Engineer: The surface this antibody Fv covers is a charge-rich stretch of helices, strands and loops on a MoaD/ThiS family protein from Methanomicrobiaceae.

The target is: MVSIEITVFARFKETFGGLRKLEISEDKCRDFSVKDALLKLCSETEGGYEVLFDSDEEILDSVLLMHNKKRISAGDADDIIIQDGDGIVLYPPVSGG

The starting Fv is: VH: EVQLVESGGVLVKPGGSLKLSCAASGFTFSEYMMSWVRQTPEKRLEWVATINTKGTKTYYTDDVKGRFTVSRDNARNNLFLQMSHLRSEDTGIYYCSRIDVKTRTLFWGRGTTLTVSS VL: DIQMTQSPTSLSVSVGETVTITCRISENIAGQLAWYQQKEGKSPQLLVYAASKLADGVPSRFSGSGSGTQYSLKINSLQSEDFGNYYCQHFHKGQITFGGGTKVEIK

Predicted starting complex, target first:
Amino acid sequence: MVSIEITVFARFKETFGGLRKLEISEDKCRDFSVKDALLKLCSETEGGYEVLFDSDEEILDSVLLMHNKKRISAGDADDIIIQDGDGIVLYPPVSGG
Amino acid sequence: EVQLVESGGVLVKPGGSLKLSCAASGFTFSEYMMSWVRQTPEKRLEWVATINTKGTKTYYTDDVKGRFTVSRDNARNNLFLQMSHLRSEDTGIYYCSRIDVKTRTLFWGRGTTLTVSS
Amino acid sequence: DIQMTQSPTSLSVSVGETVTITCRISENIAGQLAWYQQKEGKSPQLLVYAASKLADGVPSRFSGSGSGTQYSLKINSLQSEDFGNYYCQHFHKGQITFGGGTKVEIK
Repeated sequence: MVSIEITVFARFKETFGGLRKLEISEDKCRDFSVKDALLKLCSETEGGYEVLFDSDEEILDSVLLMHNKKRISAGDADDIIIQDGDGIVLYPPVSGG
Repeated sequence: EVQLVESGGVLVKPGGSLKLSCAASGFTFSEYMMSWVRQTPEKRLEWVATINTKGTKTYYTDDVKGRFTVSRDNARNNLFLQMSHLRSEDTGIYYCSRIDVKTRTLFWGRGTTLTVSS
Repeated sequence: DIQMTQSPTSLSVSVGETVTITCRISENIAGQLAWYQQKEGKSPQLLVYAASKLADGVPSRFSGSGSGTQYSLKINSLQSEDFGNYYCQHFHKGQITFGGGTKVEIK
């Protein structure tokens, strides 16, 4: 069982709440990326997909990401493999209103 | 009503070429990823190709790479599959399908039958 | 590559029986699995998505379950209109994978 926490700020709280804990079966999960974690969060949350992803499964520009307190780009999210106890933070751009 | 109508399937000799078409209606075509899936005479389903909403990214199953090209015309709501170097193993019913990336599911067309035989 | 193994390959059953079809996947797909029914001469139709959610209009005698690498489709009190082929399916990063199919025949 891989367990991670996703902390959600600002307008994203209306869809996801503030803190989400995701649990992933240990079976074959060593290649589970940050992007995969966000897709799983969306599958468990009504209306979540449209908040984070476009119609081509790309993370929207309106989503800023941190992984273990380090800012990451949307383009890198699929290259970063999660581990047990990892933290992800979702927040909107400060200037995006 | 959502509709996907494939056409162009015929009898073709091995080594031949053919272009399949799919006409889409009842939804905003340009907002969906699309795919081709074929069904063999043995009733197995085999994914063939996927194309993103803008037509800028394409994905193919290994055994059709270099032989098949998927494309789309968003202005006319059409999906295409250009096939060349056809083999008997390409025989089947070719379905146009719409991908719902939220639910990770397919909406299927009616299919068009391709037979590759001497 | 993701491999999906469906069992059994075929069933011959009577109306009213309960049927279970299993799909085993070579990787953890985190519940991102769909089930389709295909009747003779027709296109596949969605039954279940996200492992356990029934598509609109699907009778409640159908149910999906499972997690990780193993999933099941259950048909309670099978009806004569339920015969046909059943397929599991997974979509990931532009690629689609199907199980080998299960033929359900009514005696």

Analyst: Every structure and outcome here comes from prediction, with no binding measured. Numbering runs sequentially along each chain, and residues not marked heavy or light are the target's.

Engineer: Heavy T53 lies against target S55 and D56, hydrogen-bonding D56 through backbone and side chain. Light A30 touches target F32. Does heavy T53->V + light A30->V cost any binding?

Analyst: No, predicted binding holds, so the baseline stays. Both valines keep the packing. Heavy V53 lacks the hydroxyl bond, but heavy N52 now bonds D56, perhaps compensating.

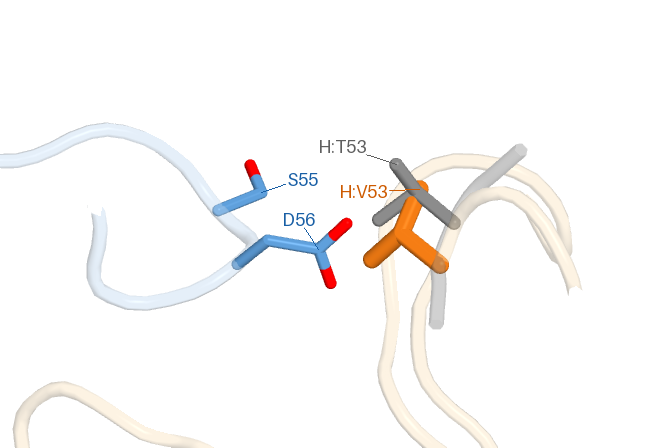
Heavy T53->V beside target S55 and D56, with the old side chain gray, the new orange and target residues blue. Each close-up shows one of several predicted models, with close polar atoms joined by dashes; the discussion ignores those that don't recur across predictions.

Engineer: Heavy M33 grazes S55 and D56, while heavy V101, in CDR-H3, rests on Y49 and S55. Is heavy M33->L + heavy V101->I a worse binder?

Analyst: No, it is predicted to bind about the same, and isn't kept. Leucine meets D56 and isoleucine also reaches E57, but greasy contact with acidic residues probably adds little.

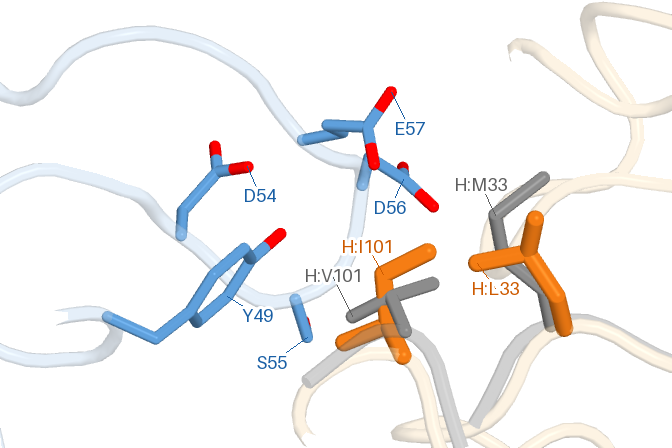
Heavy M33->L + heavy V101->I near target Y49 and D54 to E57.

Engineer: Neither light I29 nor light G94 makes steady contact. How does light I29->V + light G94->K rank against the baseline?

Analyst: The mutant appears stronger and becomes the baseline. The CDR-L3 lysine bonds the D56 backbone and salt-bridges E58, displacing heavy K57, while the valine only brushes R30. A positive charge plausibly suits this acidic patch despite nearby K35, though the pair isn't separated.

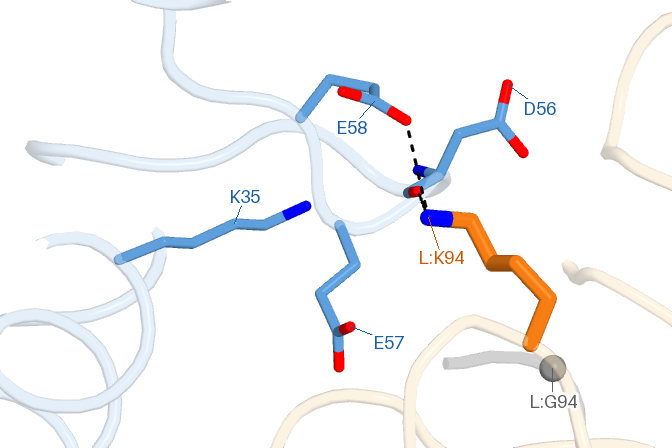
Light G94->K with target K35, D56, E57 and E58.

Engineer: Heavy T53 grips S55 and D56, and light F91 skims E57. Does heavy T53->S + light F91->L leave affinity intact?

Analyst: No, predicted affinity drops sharply. Serine keeps the hydrogen bonds but loses the packing, and leucine just grazes Y49. The pose shifts, and heavy V101 leaves Y49. Either smaller side chain might remove support.

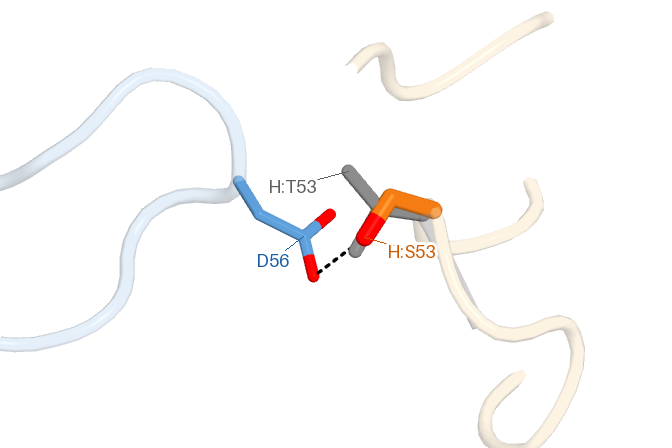
Heavy T53->S at target D56, with the old binder laid onto the new pose.

Engineer: Light N28, in CDR-L1, hydrogen-bonds the S25 backbone and R30. Does light N28->S cost anything?

Analyst: No cost is predicted, nor any gain, so asparagine stays. Serine leans on K28, and light S26 gains a backbone bond there. The loop seems able to trade contacts.

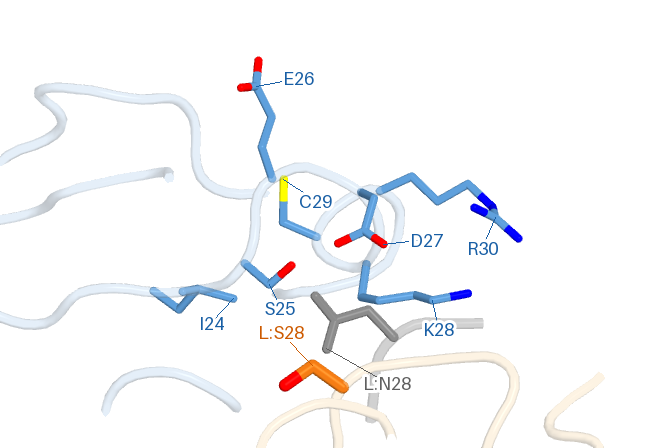
Light N28->S along target I24 to R30.

Engineer: Light Q32 hardly reaches L39. Is binding worse after light Q32->F?

Analyst: No, it is predicted to be better, and we carry it forward. The ring settles against helical L39, K40 and S43, and light A30 gains a backbone bond to K40. Phenylalanine likely covers the leucine and the lysine's hydrocarbon stem better than polar glutamine can.

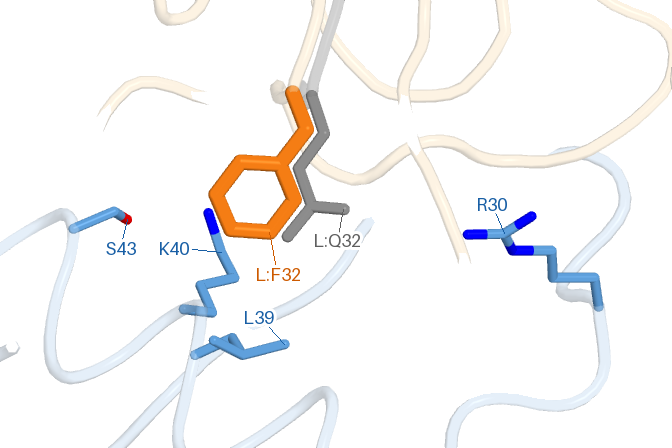
Light Q32->F with target R30, L39, K40 and S43.

Engineer: Light H92 sits at the edge of D36. Which binds more strongly, light H92->Y or the baseline?

Analyst: They look equivalent in the prediction, so histidine stays. Tyrosine contacts R30 and D36 and hydrogen-bonds the latter, yet these additions bring no evident benefit.

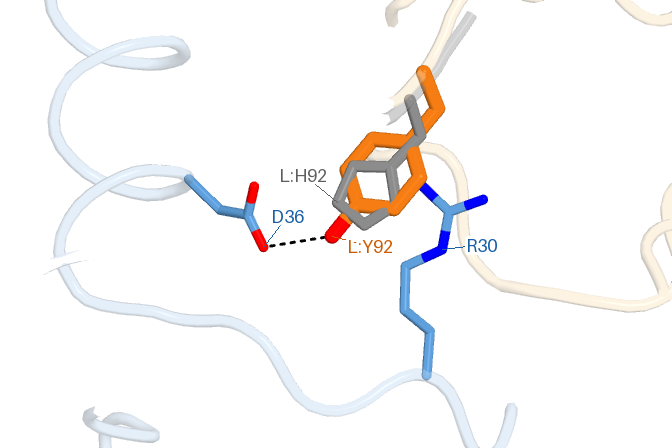
Light H92->Y beside target R30 and D36.

Engineer: Heavy R104 salt-bridges E57, and light E27 grazes K28. Does affinity survive heavy R104->Q + light E27->D?

Analyst: Predicted affinity actually increases, making this the baseline. Glutamine holds E57 by a hydrogen bond, and the shorter aspartate salt-bridges R30, though close to acidic D31. Light K94 also pairs with E57, perhaps making arginine dispensable. Neither mutation earns the credit alone.

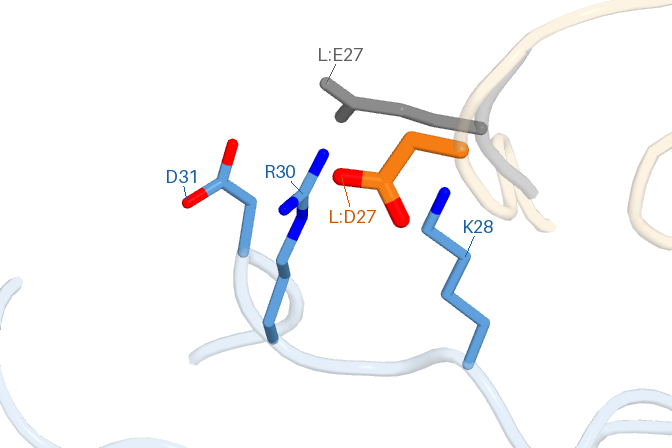
Light E27->D near target K28, R30 and D31.

Engineer: Heavy V101 sits on Y49 and S55, and light D27 pairs with R30. Is there a cost to heavy V101->L + light D27->E?

Analyst: Yes, modelled binding weakens. Leucine spreads onto D56 and E57, and glutamate loses R30, only brushing K28. Crowding the acidic loop or losing that pairing could be responsible.

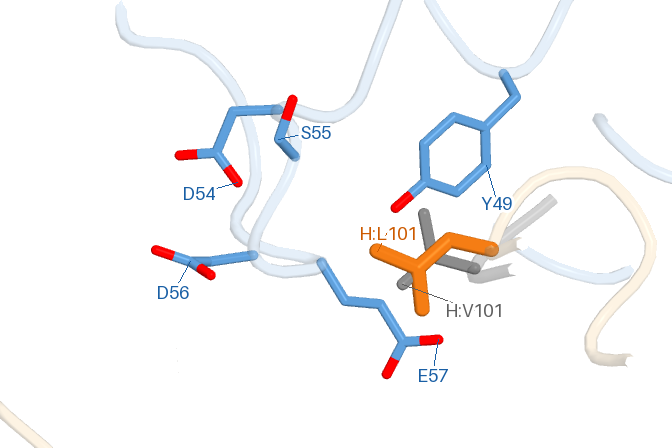
Heavy V101->L near target Y49 and D54 to E57.

Engineer: Light D27 has R30 as a partner and D31 as a like-charged neighbor. Is light D27->K a worse binder?

Analyst: No, it is predicted to bind about equally, and aspartate stays. Lysine contacts D31, bonds its backbone and salt-bridges D36. This mixed patch apparently offers a partner for either charge.

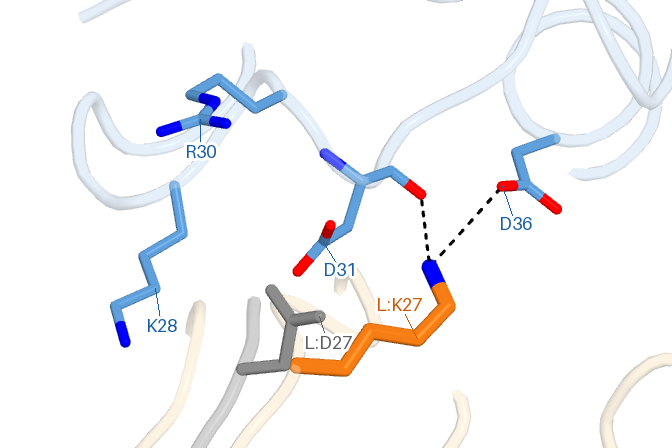
Light D27->K among target K28, R30, D31 and D36.

Engineer: Heavy T53 nestles against S55 and D56. How does heavy T53->N rank?

Analyst: The baseline is predicted to bind more strongly. Asparagine hydrogen-bonds S55 and keeps the backbone bond to D56, but gives up the side-chain bond there and the S55 packing. Since valine was tolerated in a pair, threonine's branched shape may matter more than its polarity.

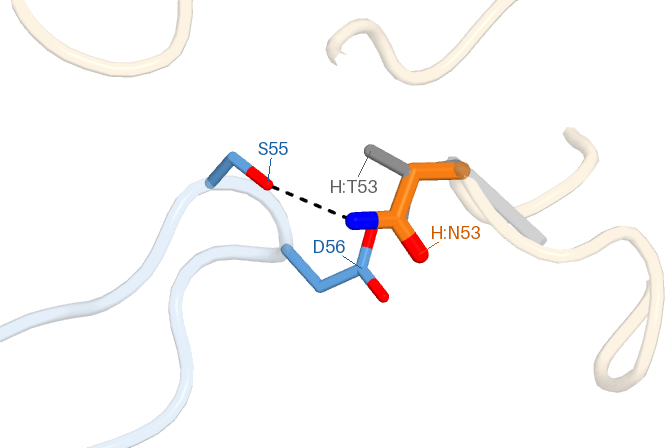
Heavy T53->N beside target S55 and D56.

Engineer: Heavy T53 and heavy V101 share S55, touching D56 and Y49 respectively. Does heavy T53->N + heavy V101->R preserve affinity?

Analyst: No, the prediction is far worse, with no reliable pose to read contacts from. Asparagine alone does less harm, so arginine probably adds to it, perhaps through bulk.

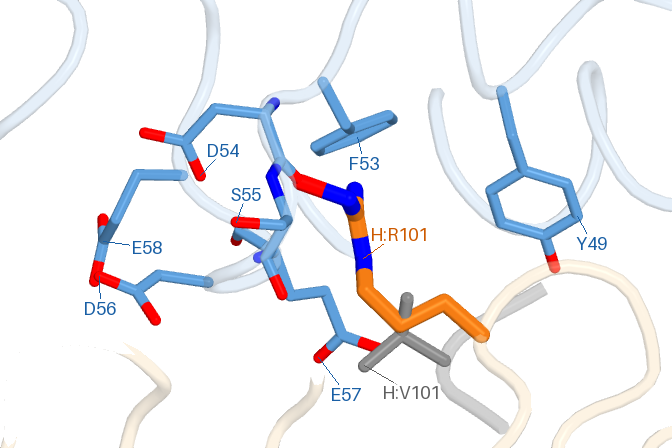
Heavy V101->R with target Y49 and F53 to E58.

Engineer: From those same contacts, does heavy T53->H + heavy V101->T cost binding?

Analyst: Yes, predicted binding falls. Histidine keeps both D56 bonds but leaves S55. Threonine hydrogen-bonds Y49 and the S55 backbone and touches E57, while light A30 loses K40. Polar bonds seem a poor replacement for the packing, though either mutation could be at fault.

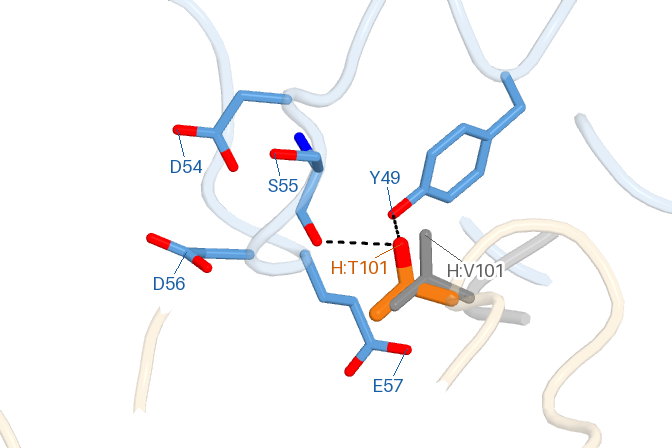
Heavy V101->T near target Y49 and D54 to E57.

Engineer: Light H92 now hydrogen-bonds D36. Light K94 bonds the D56 backbone and bridges E57 and E58. Is light H92->Y + light K94->T worse?

Analyst: Yes, much worse in the model. Tyrosine keeps D36, but threonine has no steady contact, and light F32 slips off L39 and K40. Tyrosine alone was neutral on an earlier baseline, which points to the missing lysine.

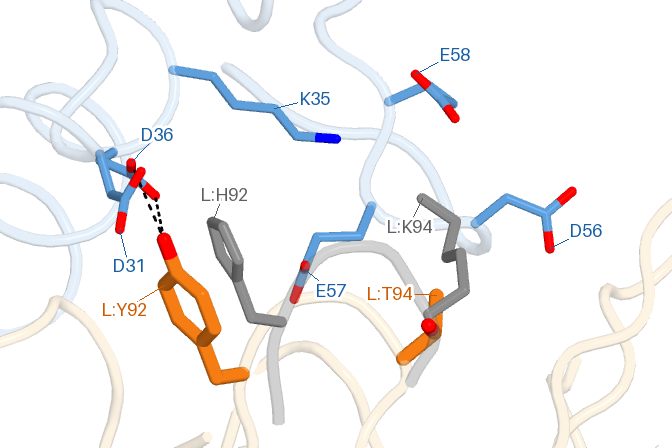
Light H92->Y + light K94->T with target D31, K35, D36 and D56 to E58.

Engineer: Heavy K102 lies along Y49 and E50, salt-bridging E50, and light F91 skims E57. How does heavy K102->F + light F91->H compare?

Analyst: The baseline is predicted to be far stronger. Phenylalanine keeps only Y49, and histidine still just skims E57. The lost salt bridge is a plausible cause, but both mutants that replace light F91 fare badly, so it may matter too.

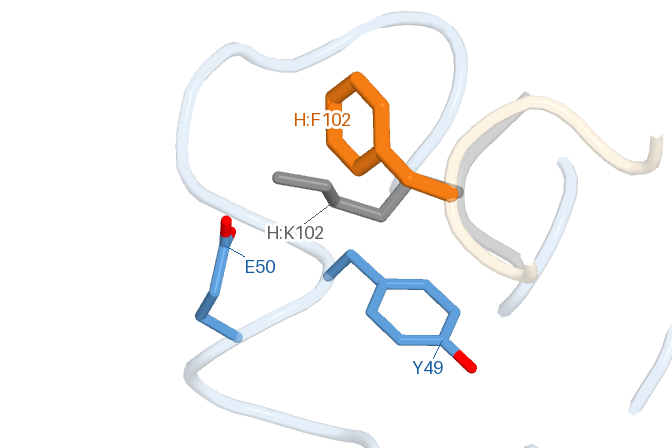
Heavy K102->F beside target Y49 and E50.

Engineer: Heavy T53 has its packing on S55 and D56 and its bonds to D56. Does heavy T53->M leave affinity intact?

Analyst: No, computed affinity falls steeply. Methionine keeps the packing and backbone bond, as valine did, so the missing hydroxyl is unlikely to explain it all. Its length may unsettle the fit, as heavy E31 and light A30 lose backbone bonds to S55 and K40.

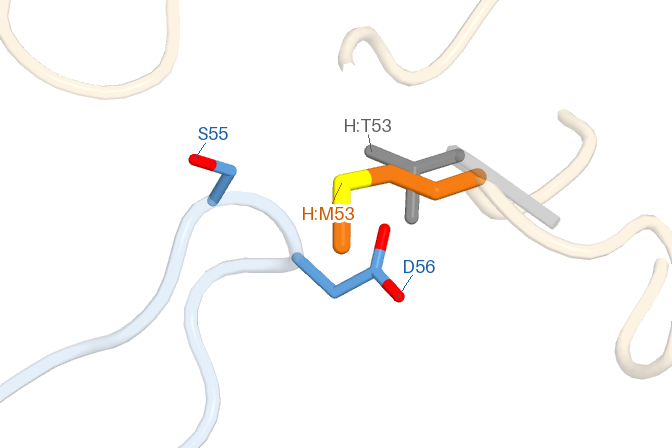
Heavy T53->M beside target S55 and D56.

Engineer: Heavy M33 now rests on D56, and heavy V101 on Y49 and S55. Does heavy M33->I + heavy V101->H cost anything?

Analyst: Yes, a large loss is predicted. Isoleucine keeps D56. Histidine touches S55 and bonds the D54 backbone but abandons Y49. A polar ring may fit poorly there, though isoleucine's share is unknown.

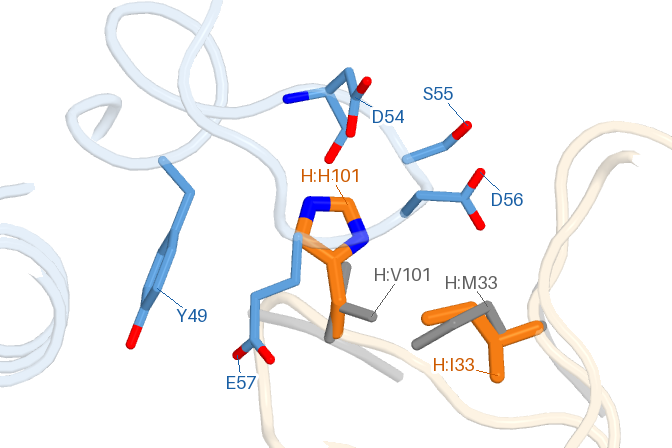
Heavy M33->I + heavy V101->H near target Y49 and D54 to E57.

Engineer: Which design comes out best overall?

Analyst: The one carrying heavy R104->Q + light E27->D + light I29->V + light Q32->F + light G94->K. It is predicted to bind far better than the start, with a confidently modelled interface.

Its sequence is: VH: EVQLVESGGVLVKPGGSLKLSCAASGFTFSEYMMSWVRQTPEKRLEWVATINTKGTKTYYTDDVKGRFTVSRDNARNNLFLQMSHLRSEDTGIYYCSRIDVKTQTLFWGRGTTLTVSS VL: DIQMTQSPTSLSVSVGETVTITCRISDNVAGFLAWYQQKEGKSPQLLVYAASKLADGVPSRFSGSGSGTQYSLKINSLQSEDFGNYYCQHFHKKQITFGGGTKVEIK

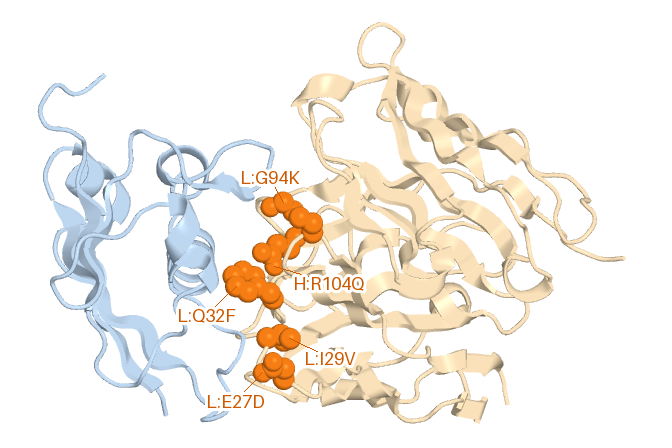
The final complex, with the target pale blue, the binder pale orange and side chains that differ from the start as orange spheres.

Engineer: So what does this target want from a binder?

Analyst: The predictions favor an aromatic ring at light 32 against L39, K40 and S43, and lysine at light 94 facing D56 to E58. They favor small branched side chains around S55: threonine or perhaps valine at heavy 53, and valine or perhaps isoleucine at heavy 101, against Y49. Glutamine at heavy 104 suffices for E57, and light 27 accepts aspartate or lysine.

On evidence from paired mutations only, they also favor keeping heavy K102 for E50, keeping light F91, and avoiding polar or bulky residues at heavy 101. Avoid methionine or asparagine at heavy 53, and don't assume extra contacts mean stronger predicted binding.